# Swapping residues in a nanobody against an MPN domain-containing protein

The target, an MPN domain-containing protein: MIALEEGHIDEIRQHGERDYPFECCGLMLGRFDGGRKNVVETYPISNAREEAAKRNRFLIRPEELMRGEKRAREQGLDVVGFYHSHPDDRAVPSQYDLEHAWPTYSYIVIAVEKGHAADLRSWQMESDRSRFNEEEITGGLLTPERNNHASHHHHTHAFATVRRRRI

The starting nanobody, numbered sequentially like the target: QVQLQESGGGLVEAGGSLRLSCLGSGLTFGNYIMGWFRQAPGKEREFVASIFSFFGGTNYADSVKGRFTISRDNAKNTVYLQMSSLKPEDTAVYYCAGTEIFRPPVWGQGTQVTVSS

Structure prediction before any mutation:
Amino acid sequence: MIALEEGHIDEIRQHGERDYPFECCGLMLGRFDGGRKNVVETYPISNAREEAAKRNRFLIRPEELMRGEKRAREQGLDVVGFYHSHPDDRAVPSQYDLEHAWPTYSYIVIAVEKGHAADLRSWQMESDRSRFNEEEITGGLLTPERNNHASHHHHTHAFATVRRRRI
Amino acid sequence: QVQLQESGGGLVEAGGSLRLSCLGSGLTFGNYIMGWFRQAPGKEREFVASIFSFFGGTNYADSVKGRFTISRDNAKNTVYLQMSSLKPEDTAVYYCAGTEIFRPPVWGQGTQVTVSS
């Protein structure tokens, strides 16, 4: 599970909208707590577009990763995950994402449809690196039990943290 | 060409300790994530530990947390896995892996760790 505050989700959404039609990317800085990740800060990174454009992918330069890691350490935090946007595509990891992902970290993908932030989903790589599984987003939002339509309900217990849902 | 070579595997009694080494060639360890995976007989490969290149941010699988420590020495191009309080279920082939920017992960050949009860 990954805990995100509403403000972090809004920052990621805004970054995806600003960079449309290109992919945005960044880090999530926080703490590992058992099997959970508690995000404290988002760290946007400039997409190094020259090589990414040739490969139709985003690019994080090594020096950007180093700076993000340094910021995490200065704040007593870790890099707990990554985010990026899919312009005009689903909030689902690509084959490229699979090839570069590491277990344990969270991978947030945000769909940006015609310049507007849409689905935001979190993914975690299997320990054998065979596939991503969707990861629950929790945090400063209680998800109310839904009774209104669709054939399903959500149950969010207080012990799991306050969960925010804005997508 | 980037290559990774593991060493330090062997036979050890339960409760014992072992240190694995992963020597990289053609790499600058300061530029990406390095780590360890393991595969027990008849099981899928699983993540063990990872370390970031510069400030050593580390991650561990829950099954090894508090018992294993990943570290690196960039001057020697080497990543270590210090294993302590070893259990029979830690018996596996241990693989070093590293990710370069824009390339698939590079894997070592593996080193056998056998923990006797």

None of these binders has been made or tested, so every structure and binding outcome here is computed, not measured.

## Step 1: S50F

S50, in the binder's CDR2, rests against the target's W102, and this swap trades its small side chain for an aromatic ring. The predicted outcome of S50F is a large loss of binding. The model cannot place the variant on the target with confidence. Stacking a ring on tryptophan sounds attractive, but there is probably too little room. The starting design remains the baseline.

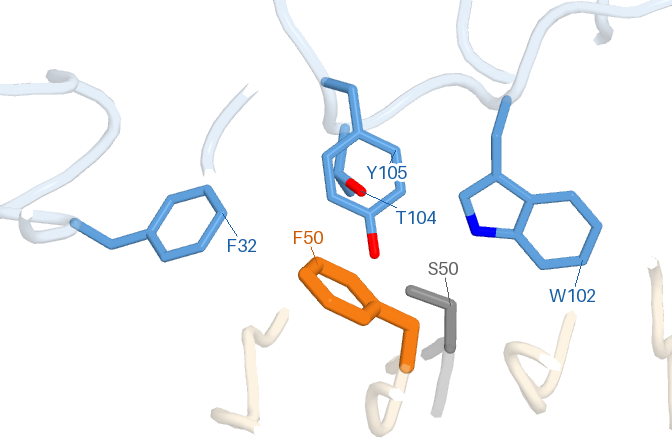
S50F with the old side chain in gray, the new one in orange, and target residues F32, W102, T104 and Y105 in blue. Each close-up shows one of several predicted models, with close polar atoms joined by dashes; the text counts only contacts that most of the models share.

## Step 2: S53D

The binder's S53, also in CDR2, only grazes the target's E69. The S53D variant is predicted to bind less avidly than the baseline. It has no reliable docked arrangement to inspect, but repulsion between the new aspartate and E69 is a reasonable guess. Serine stays.

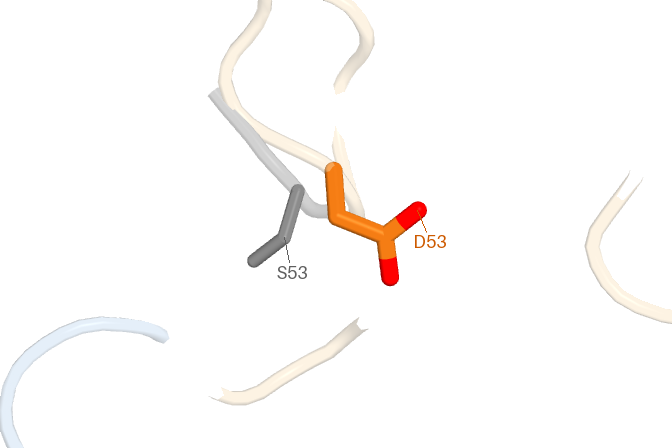
S53D, with no target residue near enough to be drawn.

## Step 3: G57V

G57 is another CDR2 residue that just brushes the target's E69. With G57V, the binder is predicted to hold the target less firmly, and its placement becomes uncertain. Glycine allows backbone angles that a branched valine strongly resists, so the swap may distort the loop or crowd its surroundings. It is not kept.

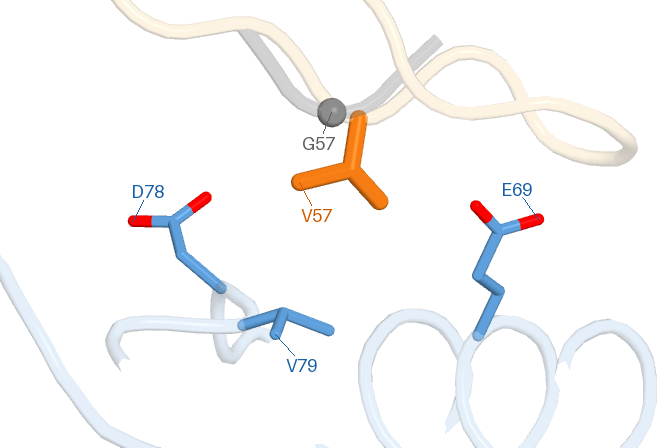
G57V near target residues E69, D78 and V79.

## Step 4: F52I

The ring of F52, in the binder's CDR2, lies against the target's L65, E69, V79, F82 and Y105. Against the target, the F52I form is expected to perform worse than the baseline. No trustworthy complex emerges. Isoleucine is still hydrophobic, but it is shorter and branches near the backbone, so it may not reach across this patch. The baseline is unchanged.

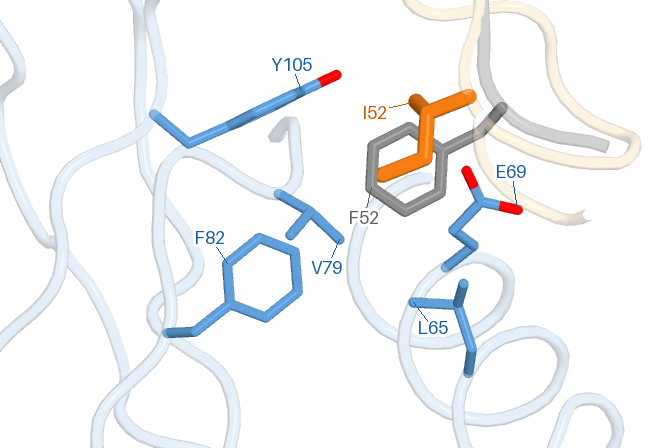
F52I among target residues L65, E69, V79, F82 and Y105.

## Step 5: G57D

Back at the binder's G57, with its marginal contact to the target's E69, this swap introduces an acid. Honestly, the G57D mutant looks like a big step backward in predicted binding. Its position on the target is unresolved. Losing glycine may hurt as it seems to with valine, and a negative charge near E69 could explain the heavier penalty. Glycine stays.

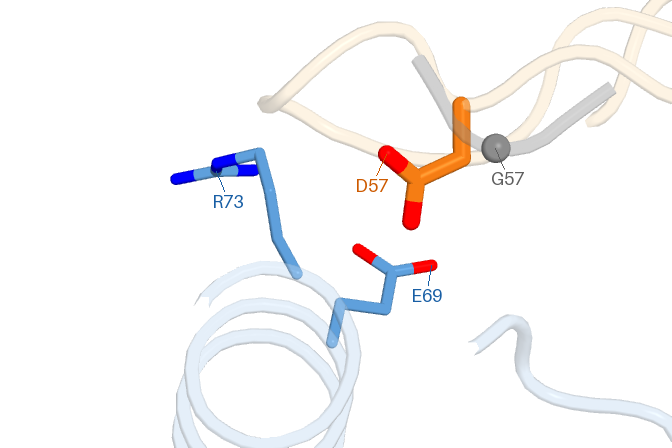
G57D beside target residues E69 and R73.

## Step 6: S50Y

Tyrosine replaces the binder's S50, combining a ring with a hydroxyl where serine meets the target's W102. The computed outcome of S50Y is a steep drop in binding. Again the model finds no convincing fit. Keeping a hydroxyl does not rescue the ring, which points toward size as the problem, and the swap is dropped.

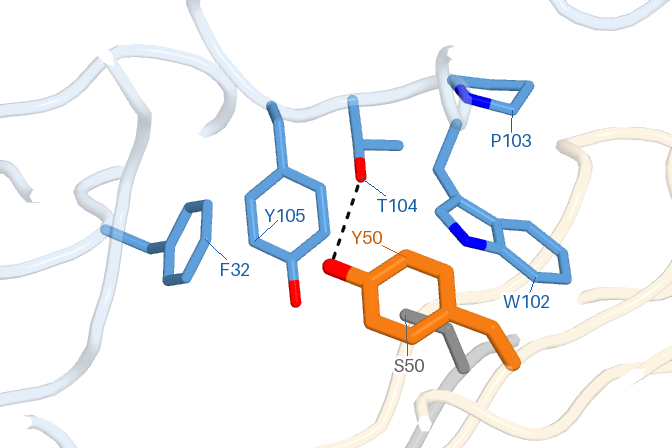
S50Y with target residues F32, W102, P103, T104 and Y105.

## Step 7: S50W

Now the binder's S50 becomes tryptophan, still facing the target's W102. The S50W variant is expected to bind far less avidly than the baseline, and it too lacks a dependable binding mode. Every aromatic tried here fares badly, suggesting that the small serine leaves space W102 needs. The starting design is still the baseline.

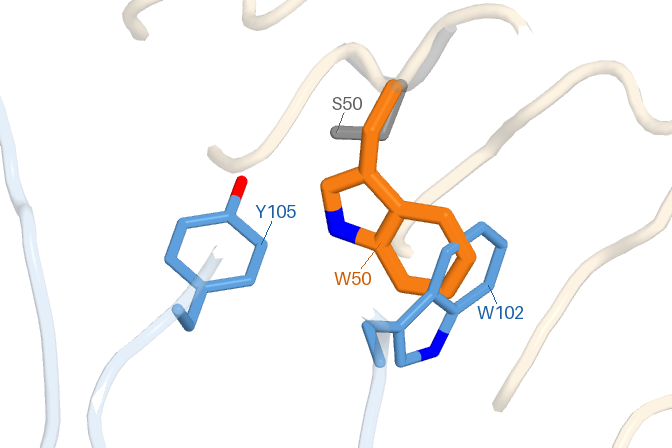
S50W laid onto the earlier design's pose, with target residues W102 and Y105.

## Step 8: F52R

This swap puts a long, positive side chain in place of the binder's F52, which touches the target's L65, E69, V79, F82 and Y105. With F52R, the binder is predicted to hold the target much more firmly.

R52 still lies against E69, V79 and Y105, but now forms salt bridges with E69 and D78 and a hydrogen bond to Y105. It leaves L65 and F82, while the binder's Y32 settles against F82 and E69 and hydrogen-bonds to the latter. In exchange, the binder's G56 loses its backbone hydrogen bond to E69, and its F102 loses contact with the target's L59.

Arginine probably suits this spot because its carbon chain preserves some packing while its tip pairs with acids, which neither phenylalanine nor isoleucine can do. F52R becomes the baseline.

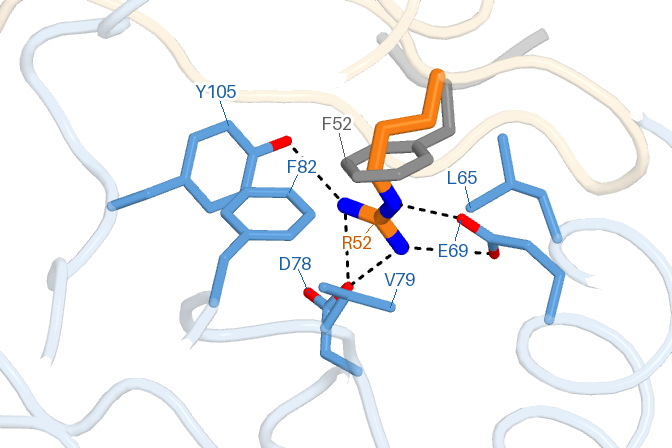
F52R among target residues L65, E69, D78, V79, F82 and Y105.

## Step 9: F29Y

F29, in the binder's CDR1, has no consistent contact with the target. In the prediction, the F29Y form performs on a par with the baseline. Y29 makes no lasting contact either, which is presumably why the hydroxyl matters so little. Elsewhere, the binder's A97 leaves the target's W102 and its P105 leaves the target's E99, without apparent cost. The swap is not carried forward.

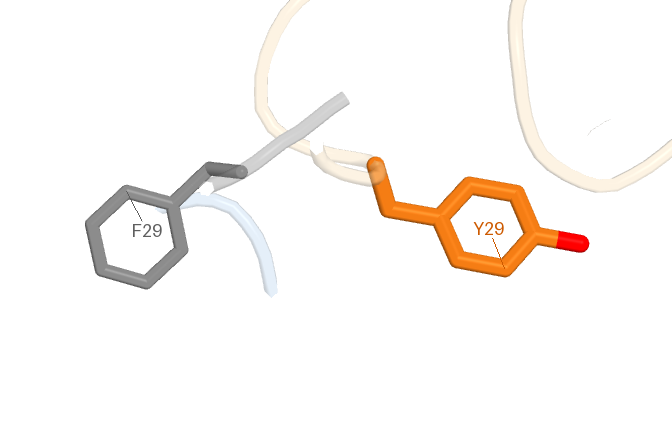
F29Y with the old binder laid onto the new pose, and no target residue close enough to show.

## Step 10: I33L

The binder's I33, in CDR1, nestles against the target's F82 and W102, and leucine is its isomer. The I33L mutant looks like a step backward in modelled binding. L33 keeps W102 but trades F82 for Y105, and the binder's framework residue F47 loses its contacts with the target's W102 and T104. Moving the branch point apparently disturbs the fit around these rings, so isoleucine stays.

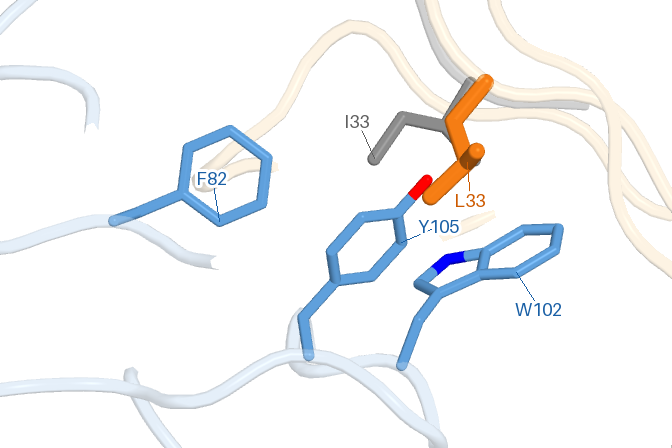
I33L next to target residues F82, W102 and Y105.

## Step 11: F55E

F55, in the binder's CDR2, lies across E69, K70 and R73 on a target helix. The predicted outcome of F55E is a major loss of binding, with no well-defined complex. Glutamate could in principle pair with K70 or R73, but it would also sit near E69. The ring probably earns its place by covering the carbon portions of these long side chains, and it is retained.

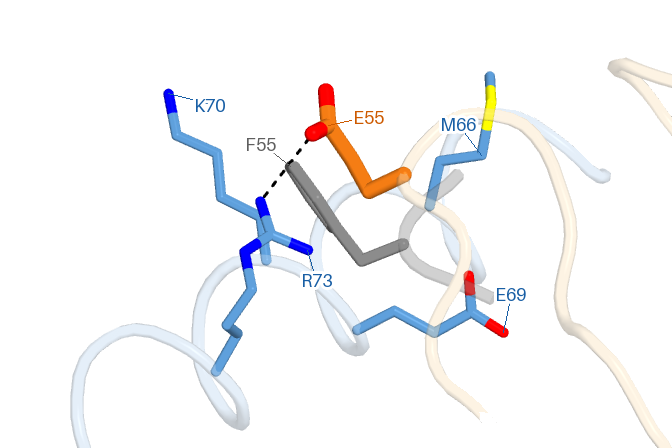
F55E facing target residues M66, E69, K70 and R73.

## Step 12: R52G

The binder's R52 forms salt bridges with the target's E69 and D78, hydrogen-bonds to Y105 and touches V79. The R52G variant is predicted to bind far less avidly than the baseline. The model cannot settle on a placement. Glycine offers neither charge nor reach, fitting the idea that this position benefits from both. Arginine stays.

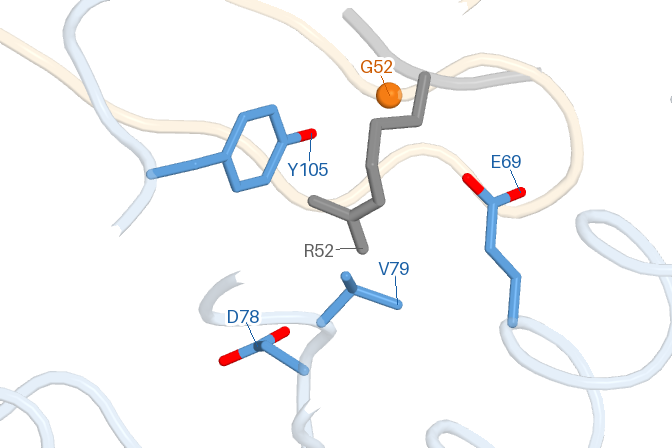
R52G with target residues E69, D78, V79 and Y105.

## Step 13: Y32F

Y32, in the binder's CDR1, contacts the target's L65, E69 and F82 and hydrogen-bonds to E69. With Y32F, which removes only the hydroxyl, the binder is expected to hold the target less firmly. The ring keeps L65 and F82 but loses E69 altogether. The binder's F54 also leaves E69, although its I33 picks up the target's Y105. The hydroxyl seems to help anchor this region to E69, so tyrosine is kept.

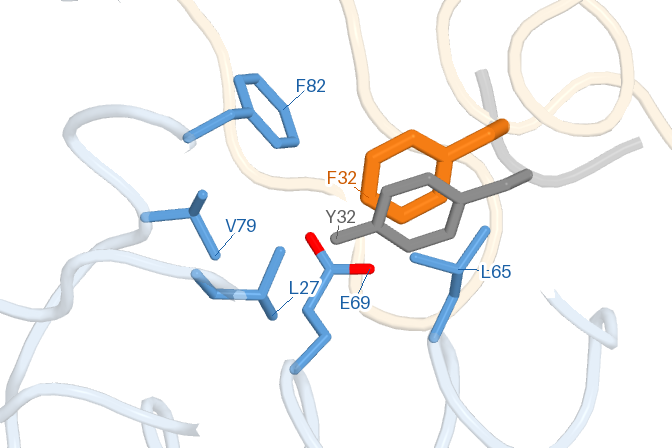
Y32F among target residues L27, L65, E69, V79 and F82.

## Step 14: P105L

P105, in the binder's CDR3, sits against the target's E99. Against the target, the P105L form is predicted to perform better than the baseline.

L105 makes a backbone-to-backbone hydrogen bond with E99 and leans on the target's H100, W102 and R129. The neighboring binder residue P104 now touches E99 too. Proline has no backbone NH to donate, so replacing it plausibly enables that bond, while leucine adds nonpolar reach. This swap alone cannot separate those effects. P105L joins F52R in the baseline.

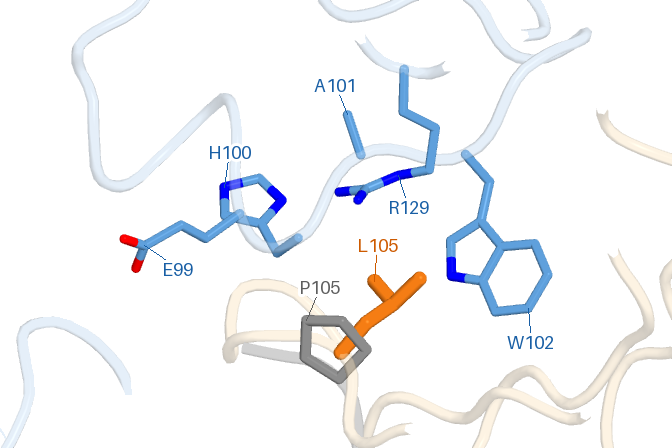
P105L beside target residues E99, H100, A101, W102 and R129.

## Step 15: I33L

This swap returns with L105 in place, and the binder's I33 still contacts the target's F82 and W102. Honestly, the I33L mutant looks like a big step backward in computed binding. This time there is no credible docked structure, so contacts cannot explain the larger penalty. Both backgrounds suggest that isoleucine's shape matters, and it stays.

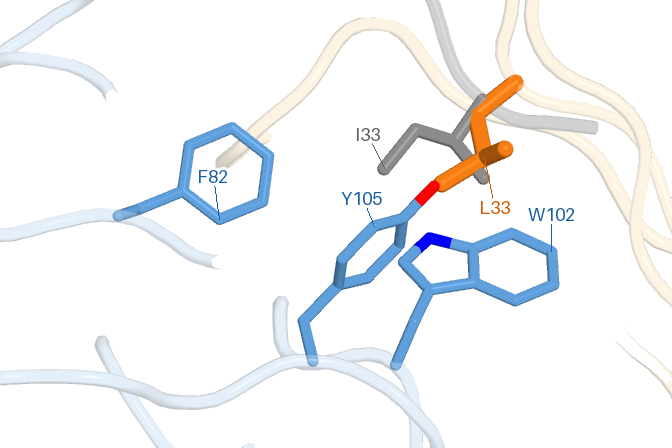
I33L in the P105L background, with target residues F82, W102 and Y105.

## Step 16: T99P

The binder's T99, in CDR3, rests on the target's W102. The modelled outcome of T99P is a large loss of binding, even though P99 still touches W102.

The surrounding loop rearranges its contacts. The binder's I101 trades the target's F82 for P62, and its R103 gains a backbone hydrogen bond to the target's H100. Meanwhile, binder A97 leaves target W102, and binder F102 leaves target C25. Proline's restricted backbone probably pulls CDR3 out of its better fit, and the swap is discarded.

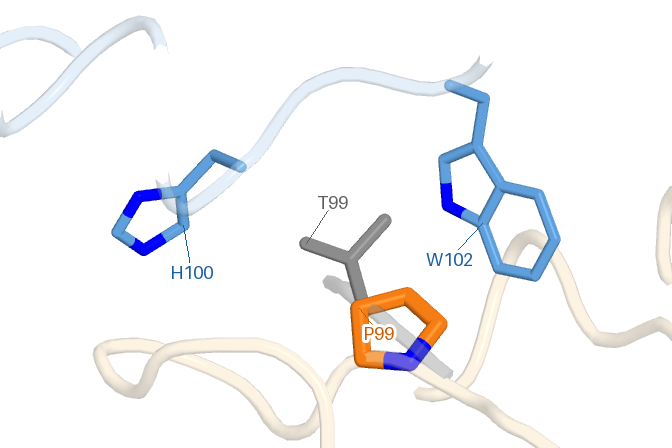
T99P near target residues H100 and W102.

## The resulting design

The best design carries F52R and P105L. It is predicted to bind far better than the starting nanobody, with a confidently modelled interface.

Its sequence: QVQLQESGGGLVEAGGSLRLSCLGSGLTFGNYIMGWFRQAPGKEREFVASIRSFFGGTNYADSVKGRFTISRDNAKNTVYLQMSSLKPEDTAVYYCAGTEIFRPLVWGQGTQVTVSS

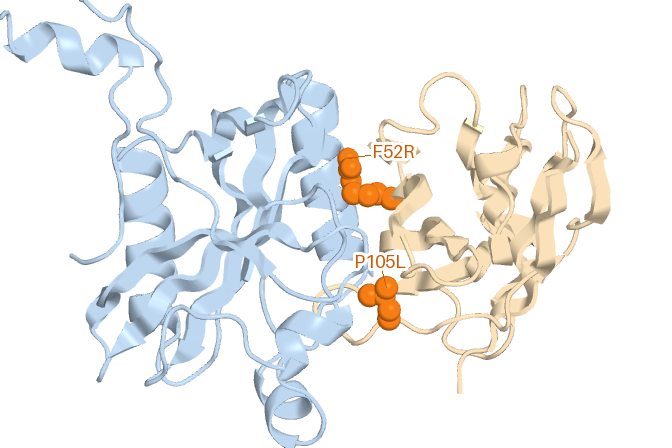
The whole final complex, with the target in pale blue, the binder in pale orange, and side chains that differ from the start as orange spheres.

## What this target wants

Around the target's E69 and D78, the predictions favor positive charge and hydrogen-bond donors. That means a long, basic R52 on the binder and a Y32 that keeps its hydroxyl, with aromatic F55 covering the adjacent helix.

Around the target's W102, they favor an exact fit: small S50, isoleucine at binder position 33, and leucine over proline at 105. The binder's framework residues F37 and F47 also contact this region, while its I101 and F102 cover the target's F82, though none of these was varied.

The predictions argue against acids at binder positions 53, 55 and 57, aromatics at 50, short side chains at 52, and proline at 99. They also favor leaving the binder's G57 alone, even though it scarcely meets the target.